Engineer: The target is DndE, a DNA sulfur modification protein from Candidatus Thiosymbion oneisti. The site spans several helices and nearby loops, and the binder is a nanobody.

Target: MKPPVDHIRISSKGKETLIKLKKRTGIAHWNQLCRLALCRSLHLATKPTLPGPLDTAIEIDWKTFAGQYDSIFSALLLIRASRDGVRVDSPEELTSYVRAHLERGISTLNSIKALGDVVVQQVRI

Starting binder: QVQLQESGGGLVQAGGSLRLSCAASGSTSGILLMTWYRQAPGKQREWVATMLNSGTPYYASSVEGRFTLSRDNAKNTVYLQMNSLKPEDTAVYYCNLMTILSLYWGQGTQVTVSS

This is the structural model for those sequences.
Amino acid sequence: MKPPVDHIRISSKGKETLIKLKKRTGIAHWNQLCRLALCRSLHLATKPTLPGPLDTAIEIDWKTFAGQYDSIFSALLLIRASRDGVRVDSPEELTSYVRAHLERGISTLNSIKALGDVVVQQVRI
Amino acid sequence: QVQLQESGGGLVQAGGSLRLSCAASGSTSGILLMTWYRQAPGKQREWVATMLNSGTPYYASSVEGRFTLSRDNAKNTVYLQMNSLKPEDTAVYYCNLMTILSLYWGQGTQVTVSS
Repeated sequence: MKPPVDHIRISSKGKETLIKLKKRTGIAHWNQLCRLALCRSLHLATKPTLPGPLDTAIEIDWKTFAGQYDSIFSALLLIRASRDGVRVDSPEELTSYVRAHLERGISTLNSIKALGDVVVQQVRI
Repeated sequence: QVQLQESGGGLVQAGGSLRLSCAASGSTSGILLMTWYRQAPGKQREWVATMLNSGTPYYASSVEGRFTLSRDNAKNTVYLQMNSLKPEDTAVYYCNLMTILSLYWGQGTQVTVSS
């Protein structure tokens, strides 16, 4: 499966949230937190939108972000982009779309106060 | 550590149905998603379907409309209901669990669809 983007990019506001989450949970790596954020956003039925012009404070290449999960995340993002009416043959639209998912997913992580909150929310399987 | 146990495979006629189960046991931290893959002889492993921890399902185009994911949280089990089976669905089906930290595989269950 071809990756939807070459890099993922996180704003300064997103980075601030991830720093707090690292402290609260002890999770050490940006890629792990970004994977959690993506999954939280893919749960939501609505199309994500960017809140406005964004800077980039964290940039991670796709291979590092996805690791062993490359094919799964590529498939989920492309299927969801198609359902949301995003042109999957447009790199510009895909880049904005993936970025919107990550920023939205990160914003949902503000409710997590400790590692126990992550474990409890995910124990259902 | 997480242990995954697939079941429900077997031999079925074309047009028939099977339900696969993937039961998870052990302690988990940060479950993100559970995925079904399949691998036919001489072919590469193919993604089939994924359920996010929230319950949201995603399907490969080759199975959408025919296969359905569901789960029983009390049993820590995800099911793959496979309807309208075709000979090209013949494969070993593998369950995979992705957590924030690690990726776990089941042993696989054989599905054989005869014409």

Analyst: All structures and outcomes here are computed predictions, not measurements. Numbering is sequential along each chain, with no antibody scheme. Changes always name binder residues, and the residues they touch are the target's.

Engineer: The first candidate is I31W+P57D. I31 in CDR1 grazes target Q122, and P57 in CDR2 grazes R83. Briefly, how does this change binding?

Analyst: It leaves predicted binding about as is, so the starting design stays. W31 hydrogen-bonds to target Q122 and V123 and lies along V123 to I125, while D57 only grazes R83. Contacts with the target's possibly mobile tail may be worth little.

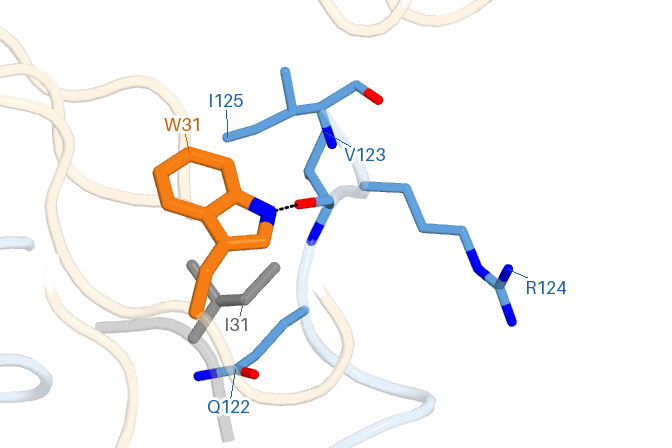
I31W beside target Q122 to I125, with the old side chain gray, the new one orange and target residues blue. Here and below, any dashes link polar atoms that lie close in one sampled model; the description keeps to bonds found in a majority of the models.

Engineer: Binder L33 rests on target C39, and L52 on L42 and H43. Does L33Y+L52Y affect binding?

Analyst: It seems to: predicted binding weakens. Y33 adds target I72 and L76, but Y52 loses L42 and binder L32 loses L36. The rings may be too bulky together.

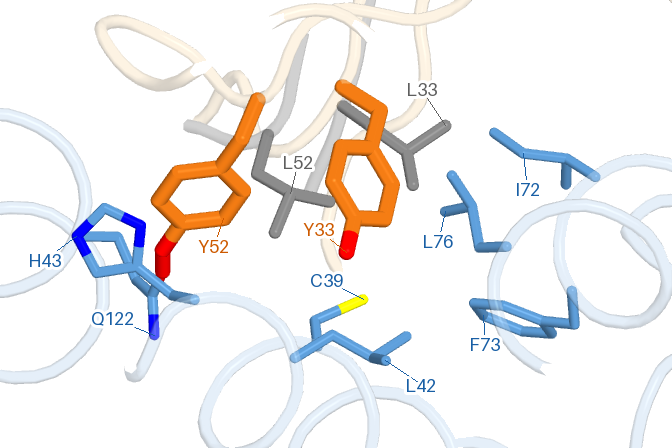
L33Y+L52Y near target C39, L42, H43, I72 and L76.

Engineer: T56 in CDR2 hydrogen-bonds to target H43. Is binding enhanced by T56L?

Analyst: No, it is predicted to be essentially unaltered. L56 gives up the bond and just brushes L42 and H43, suggesting that bond contributes little.

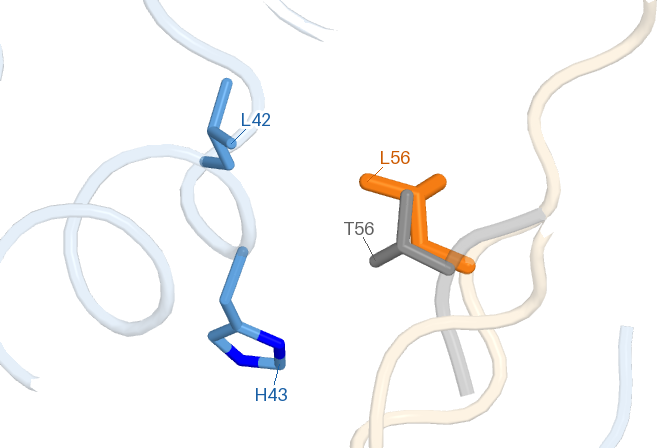
T56L beside target L42 and H43.

Engineer: Binder I31 brushes target Q122, and N53 in CDR2 rests against it. What's the verdict on I31F+N53T?

Analyst: Neutral, with computed binding about unchanged. Both new residues settle on target V123, probably trading one tail contact for another.

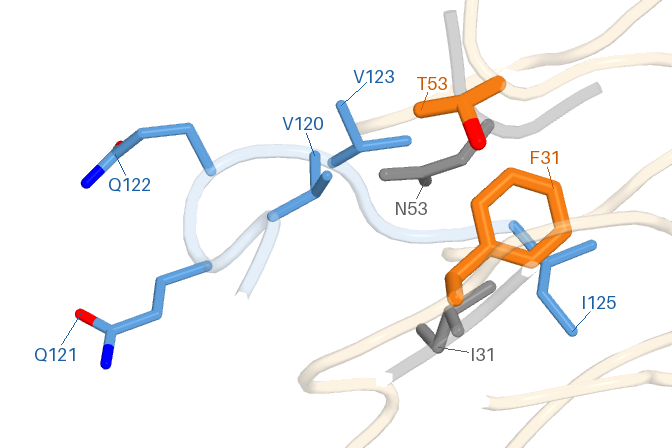
I31F+N53T near target Q122, V123 and I125.

Engineer: Binder L33 touches target C39, and I100 in CDR3 touches I27 and V118. L33M+I100K: good idea or bad?

Analyst: Bad idea; predicted binding drops sharply. The pose shifts, M33 moves to I72 and L76, and K100 keeps only V118. A charge among hydrophobic residues is a likely cost, though neither change is isolated.

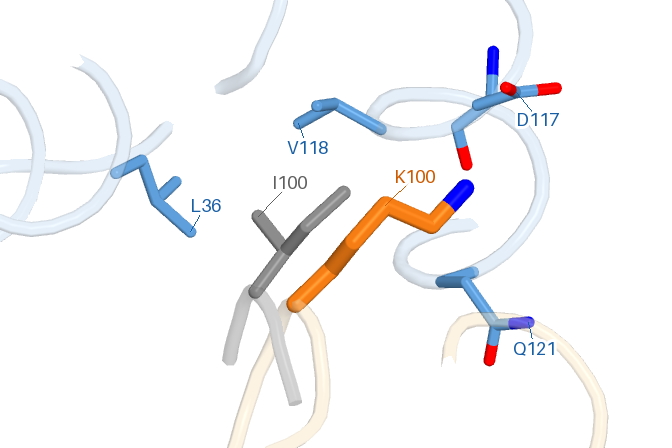
I100K near target L36, D117 and V118, with the old binder laid onto the new pose.

Engineer: Y58 in CDR2 lies against target L76 and I79 and hydrogen-bonds to the L42 backbone. Does Y58G improve or worsen binding?

Analyst: Worsens it, in the prediction. The binder sits differently, with G58 merely grazing target L115. The ring probably helps hold it against the hydrophobic helix face.

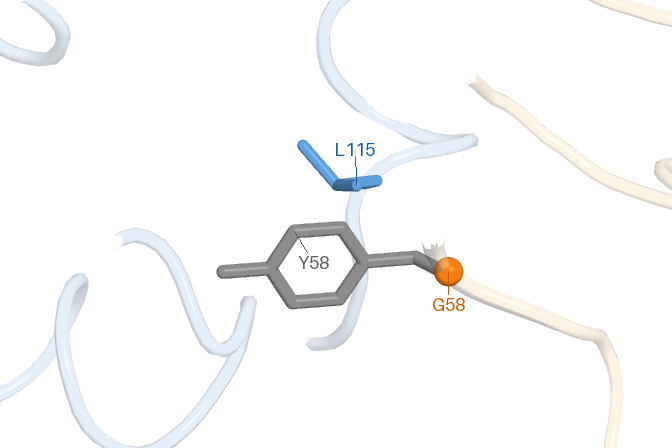
Y58G near target L115, with the old binder laid onto the new pose.

Engineer: Binder L52 contacts target L42 and H43. How does L52K change binding?

Analyst: It severely erodes predicted binding. No reliable pose emerges, so there are no contacts to read, but lysine presumably pays heavily to shed water where leucine fits.

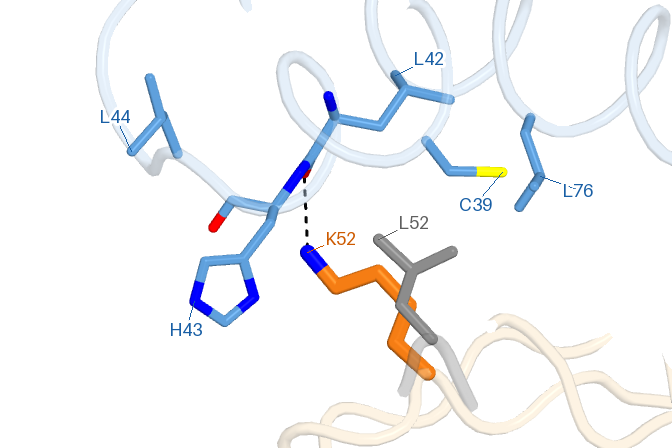
L52K among target C39, L42, H43 and L76.

Engineer: T28 in CDR1 grazes target V119, and Y58 meets L42, L76 and I79. Does T28H+Y58F affect binding?

Analyst: It seems to: predicted binding improves, making this the best design so far, and both changes carry forward. F58 keeps L76 and I79 without the hydrogen bond, and H28 has no stable contact. The contacts don't explain the gain, and neither change can take sole credit.

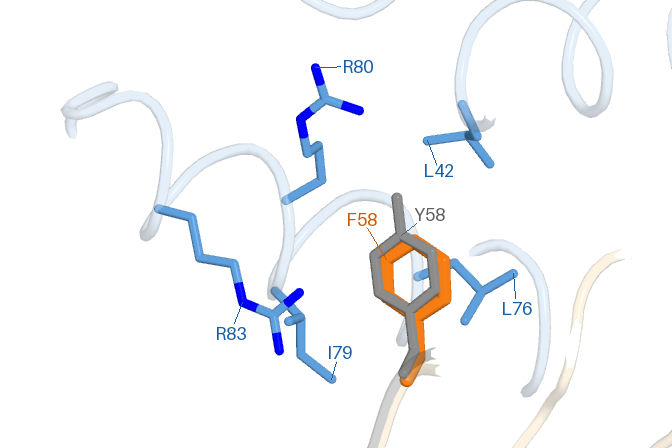
Y58F beside target L42, L76 and I79.

Engineer: L32 in CDR1 sits on target L36 and C39, and F58 on L76 and I79. Is binding enhanced by L32F+F58Y?

Analyst: No, modelled binding is diminished, so neither is kept. F32 has the same partners, Y58 adds R83, and binder Y37 gains a hydrogen bond to target S71. Nothing there accounts for the decline.

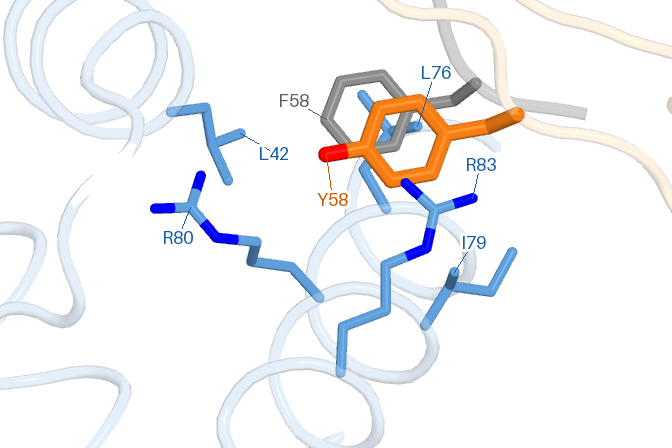
F58Y beside target L76, I79 and R83.

Engineer: Binder H28 has no lasting partner, and I31 now skims target V123. What's the verdict on H28I+I31V?

Analyst: Neutral. Predicted binding is much the same. Neither new residue holds a contact, so both probably lie at the interface's edge.

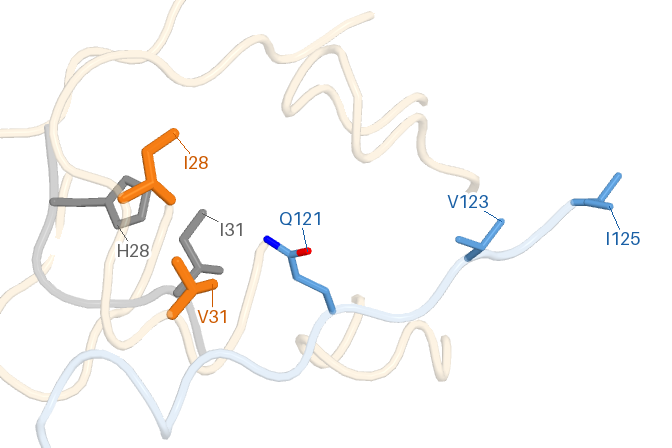
H28I+I31V near target Q121, V123 and I125.

Engineer: Binder I31 skims target V123, and L103 in CDR3 leans on Y69. Is I31L+L103I a good idea?

Analyst: Neither good nor bad. Computed binding holds steady, and the pair is dropped. L31 reaches target I125 and I103 touches Q68 and Y69, but such similar side chains probably do similar work.

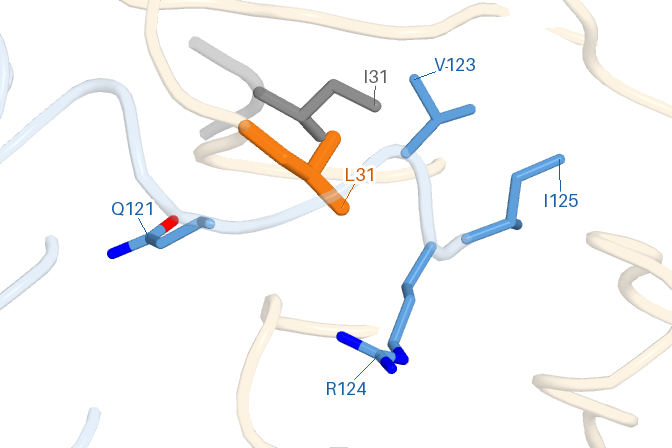
I31L near target V123, R124 and I125.

Engineer: Binder L32 touches target L36 and C39, while N53 hardly reaches Q121 and Q122. Does L32F+N53V improve or worsen binding?

Analyst: Improves it, by prediction, giving a new best design so far. F32 keeps its partners and adds target R40, H43, V118 and V120. V53 rests on H43, and both new residues make backbone hydrogen bonds to it. Since F32 gains no such contacts alongside N53, valine may help the loops seat the ring.

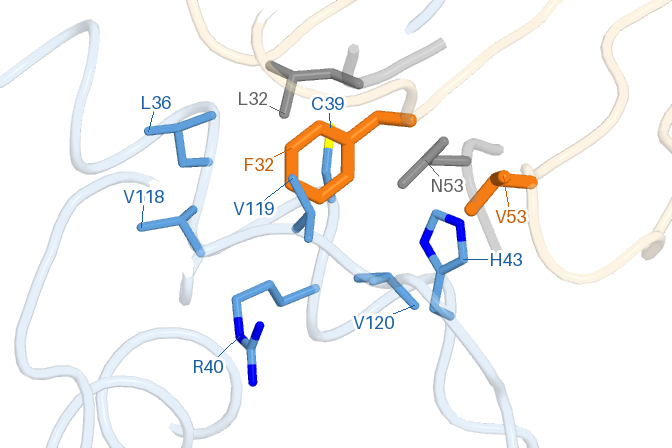
L32F+N53V among target L36, C39, R40, H43, V118 and V120.

Engineer: Binder F58 now contacts target L76, I79, R80 and R83. How does F58Y change binding here?

Analyst: It boosts predicted binding and is kept. The partners are the same, though the hydroxyl may suit the polar edge by the arginines. This candidate differs from the unsuccessful L32F+F58Y candidate only by N53V, which isolates valine's benefit in this setting.

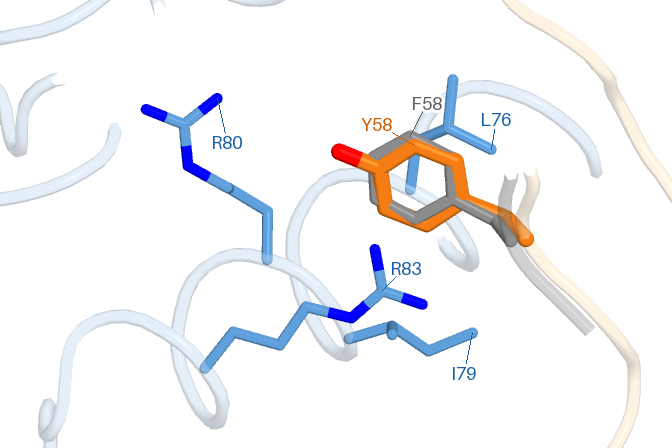
F58Y beside target L76, I79, R80 and R83.

Engineer: T50 in CDR2 touches target L76. Binder I100 nestles among L36, L115, V118 and V119, with a backbone hydrogen bond to Q32. Does T50Q+I100Y affect binding?

Analyst: It seems to: predicted binding weakens greatly, and no dependable pose remains. Either larger side chain could overcrowd a snug interface.

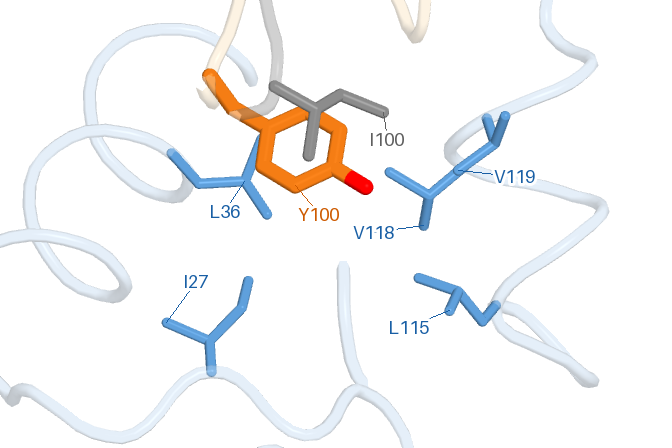
I100Y among target L36, L115, V118 and V119.

Engineer: Binder I31 now rests on target I125, and I100 occupies that same hydrophobic patch. Is binding enhanced by I31G+I100T?

Analyst: No, predicted binding is greatly diminished. G31 only brushes the tail, and T100 keeps the Q32 bond but packs against V118 alone. Smaller, polar threonine probably underfills the patch, though glycine may also loosen CDR1.

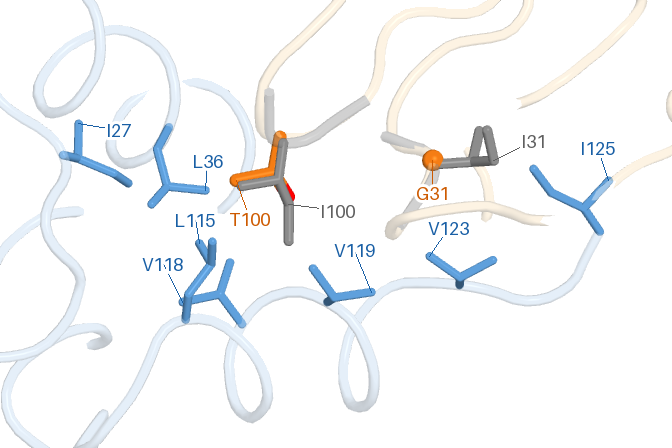
I31G+I100T near target L36, L115, V118, V119 and I125.

Engineer: S29 in CDR1 scarcely reaches target V119. What's the verdict on S29Y?

Analyst: Unfavourable, with far weaker predicted binding. Y29 still only grazes V119, while binder F32 loses R40 and V118, and W47 loses M1. The bulky ring may distort the loop that positions F32.

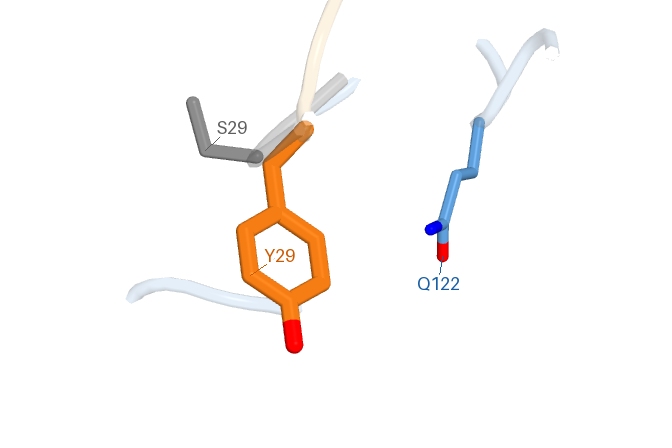
S29Y near target Q122.

Engineer: Binder H28 now lies against target I125. H28Q: good idea or bad?

Analyst: Bad idea; modelled binding drops. Q28 keeps I125, but binder F32 loses R40 and W47 loses M1. Histidine may help position CDR1 in this arrangement, although the earlier design tolerates isoleucine there.

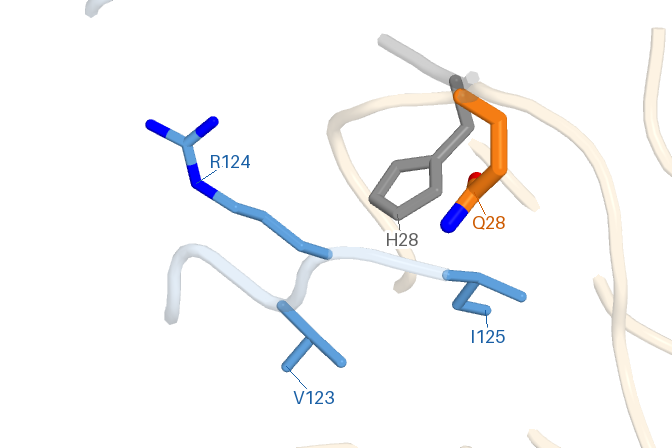
H28Q beside target V123, R124 and I125.

Engineer: Which design is best overall?

Analyst: The one carrying T28H+L32F+N53V, with Y58 restored. It is predicted to bind far better than the start, with a confidently modelled interface.

Final binder: QVQLQESGGGLVQAGGSLRLSCAASGSHSGIFLMTWYRQAPGKQREWVATMLVSGTPYYASSVEGRFTLSRDNAKNTVYLQMNSLKPEDTAVYYCNLMTILSLYWGQGTQVTVSS

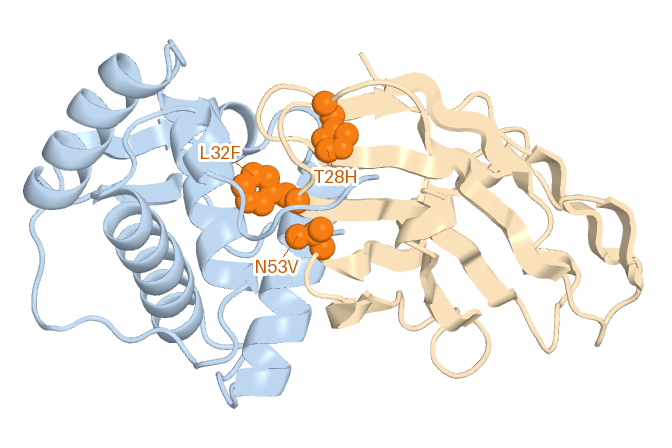
The final complex, with the target pale blue, the binder pale orange and side chains that differ from the start as orange spheres.

Engineer: What does this target want from a binder?

Analyst: The predictions favor closely fitted hydrophobic side chains, supported by backbone hydrogen bonds. Binder F32 covers the target's L36 to H43 helix face when paired with V53 on H43. Position 58 wants an aromatic ring against target L76 and I79, preferably tyrosine once F32 and V53 are present. Position 100 suits isoleucine against target L36, L115, V118 and V119, and position 52 suits leucine beside H43. Keep binder H28, and keep position 29 small.

Avoid lysine at binder position 52, glycine at 58 and tyrosine at 29. Charged, polar or bulky replacements at 100 also fare badly, though each comes with a second change. Extra contacts with the target's tail alone bring little predicted benefit.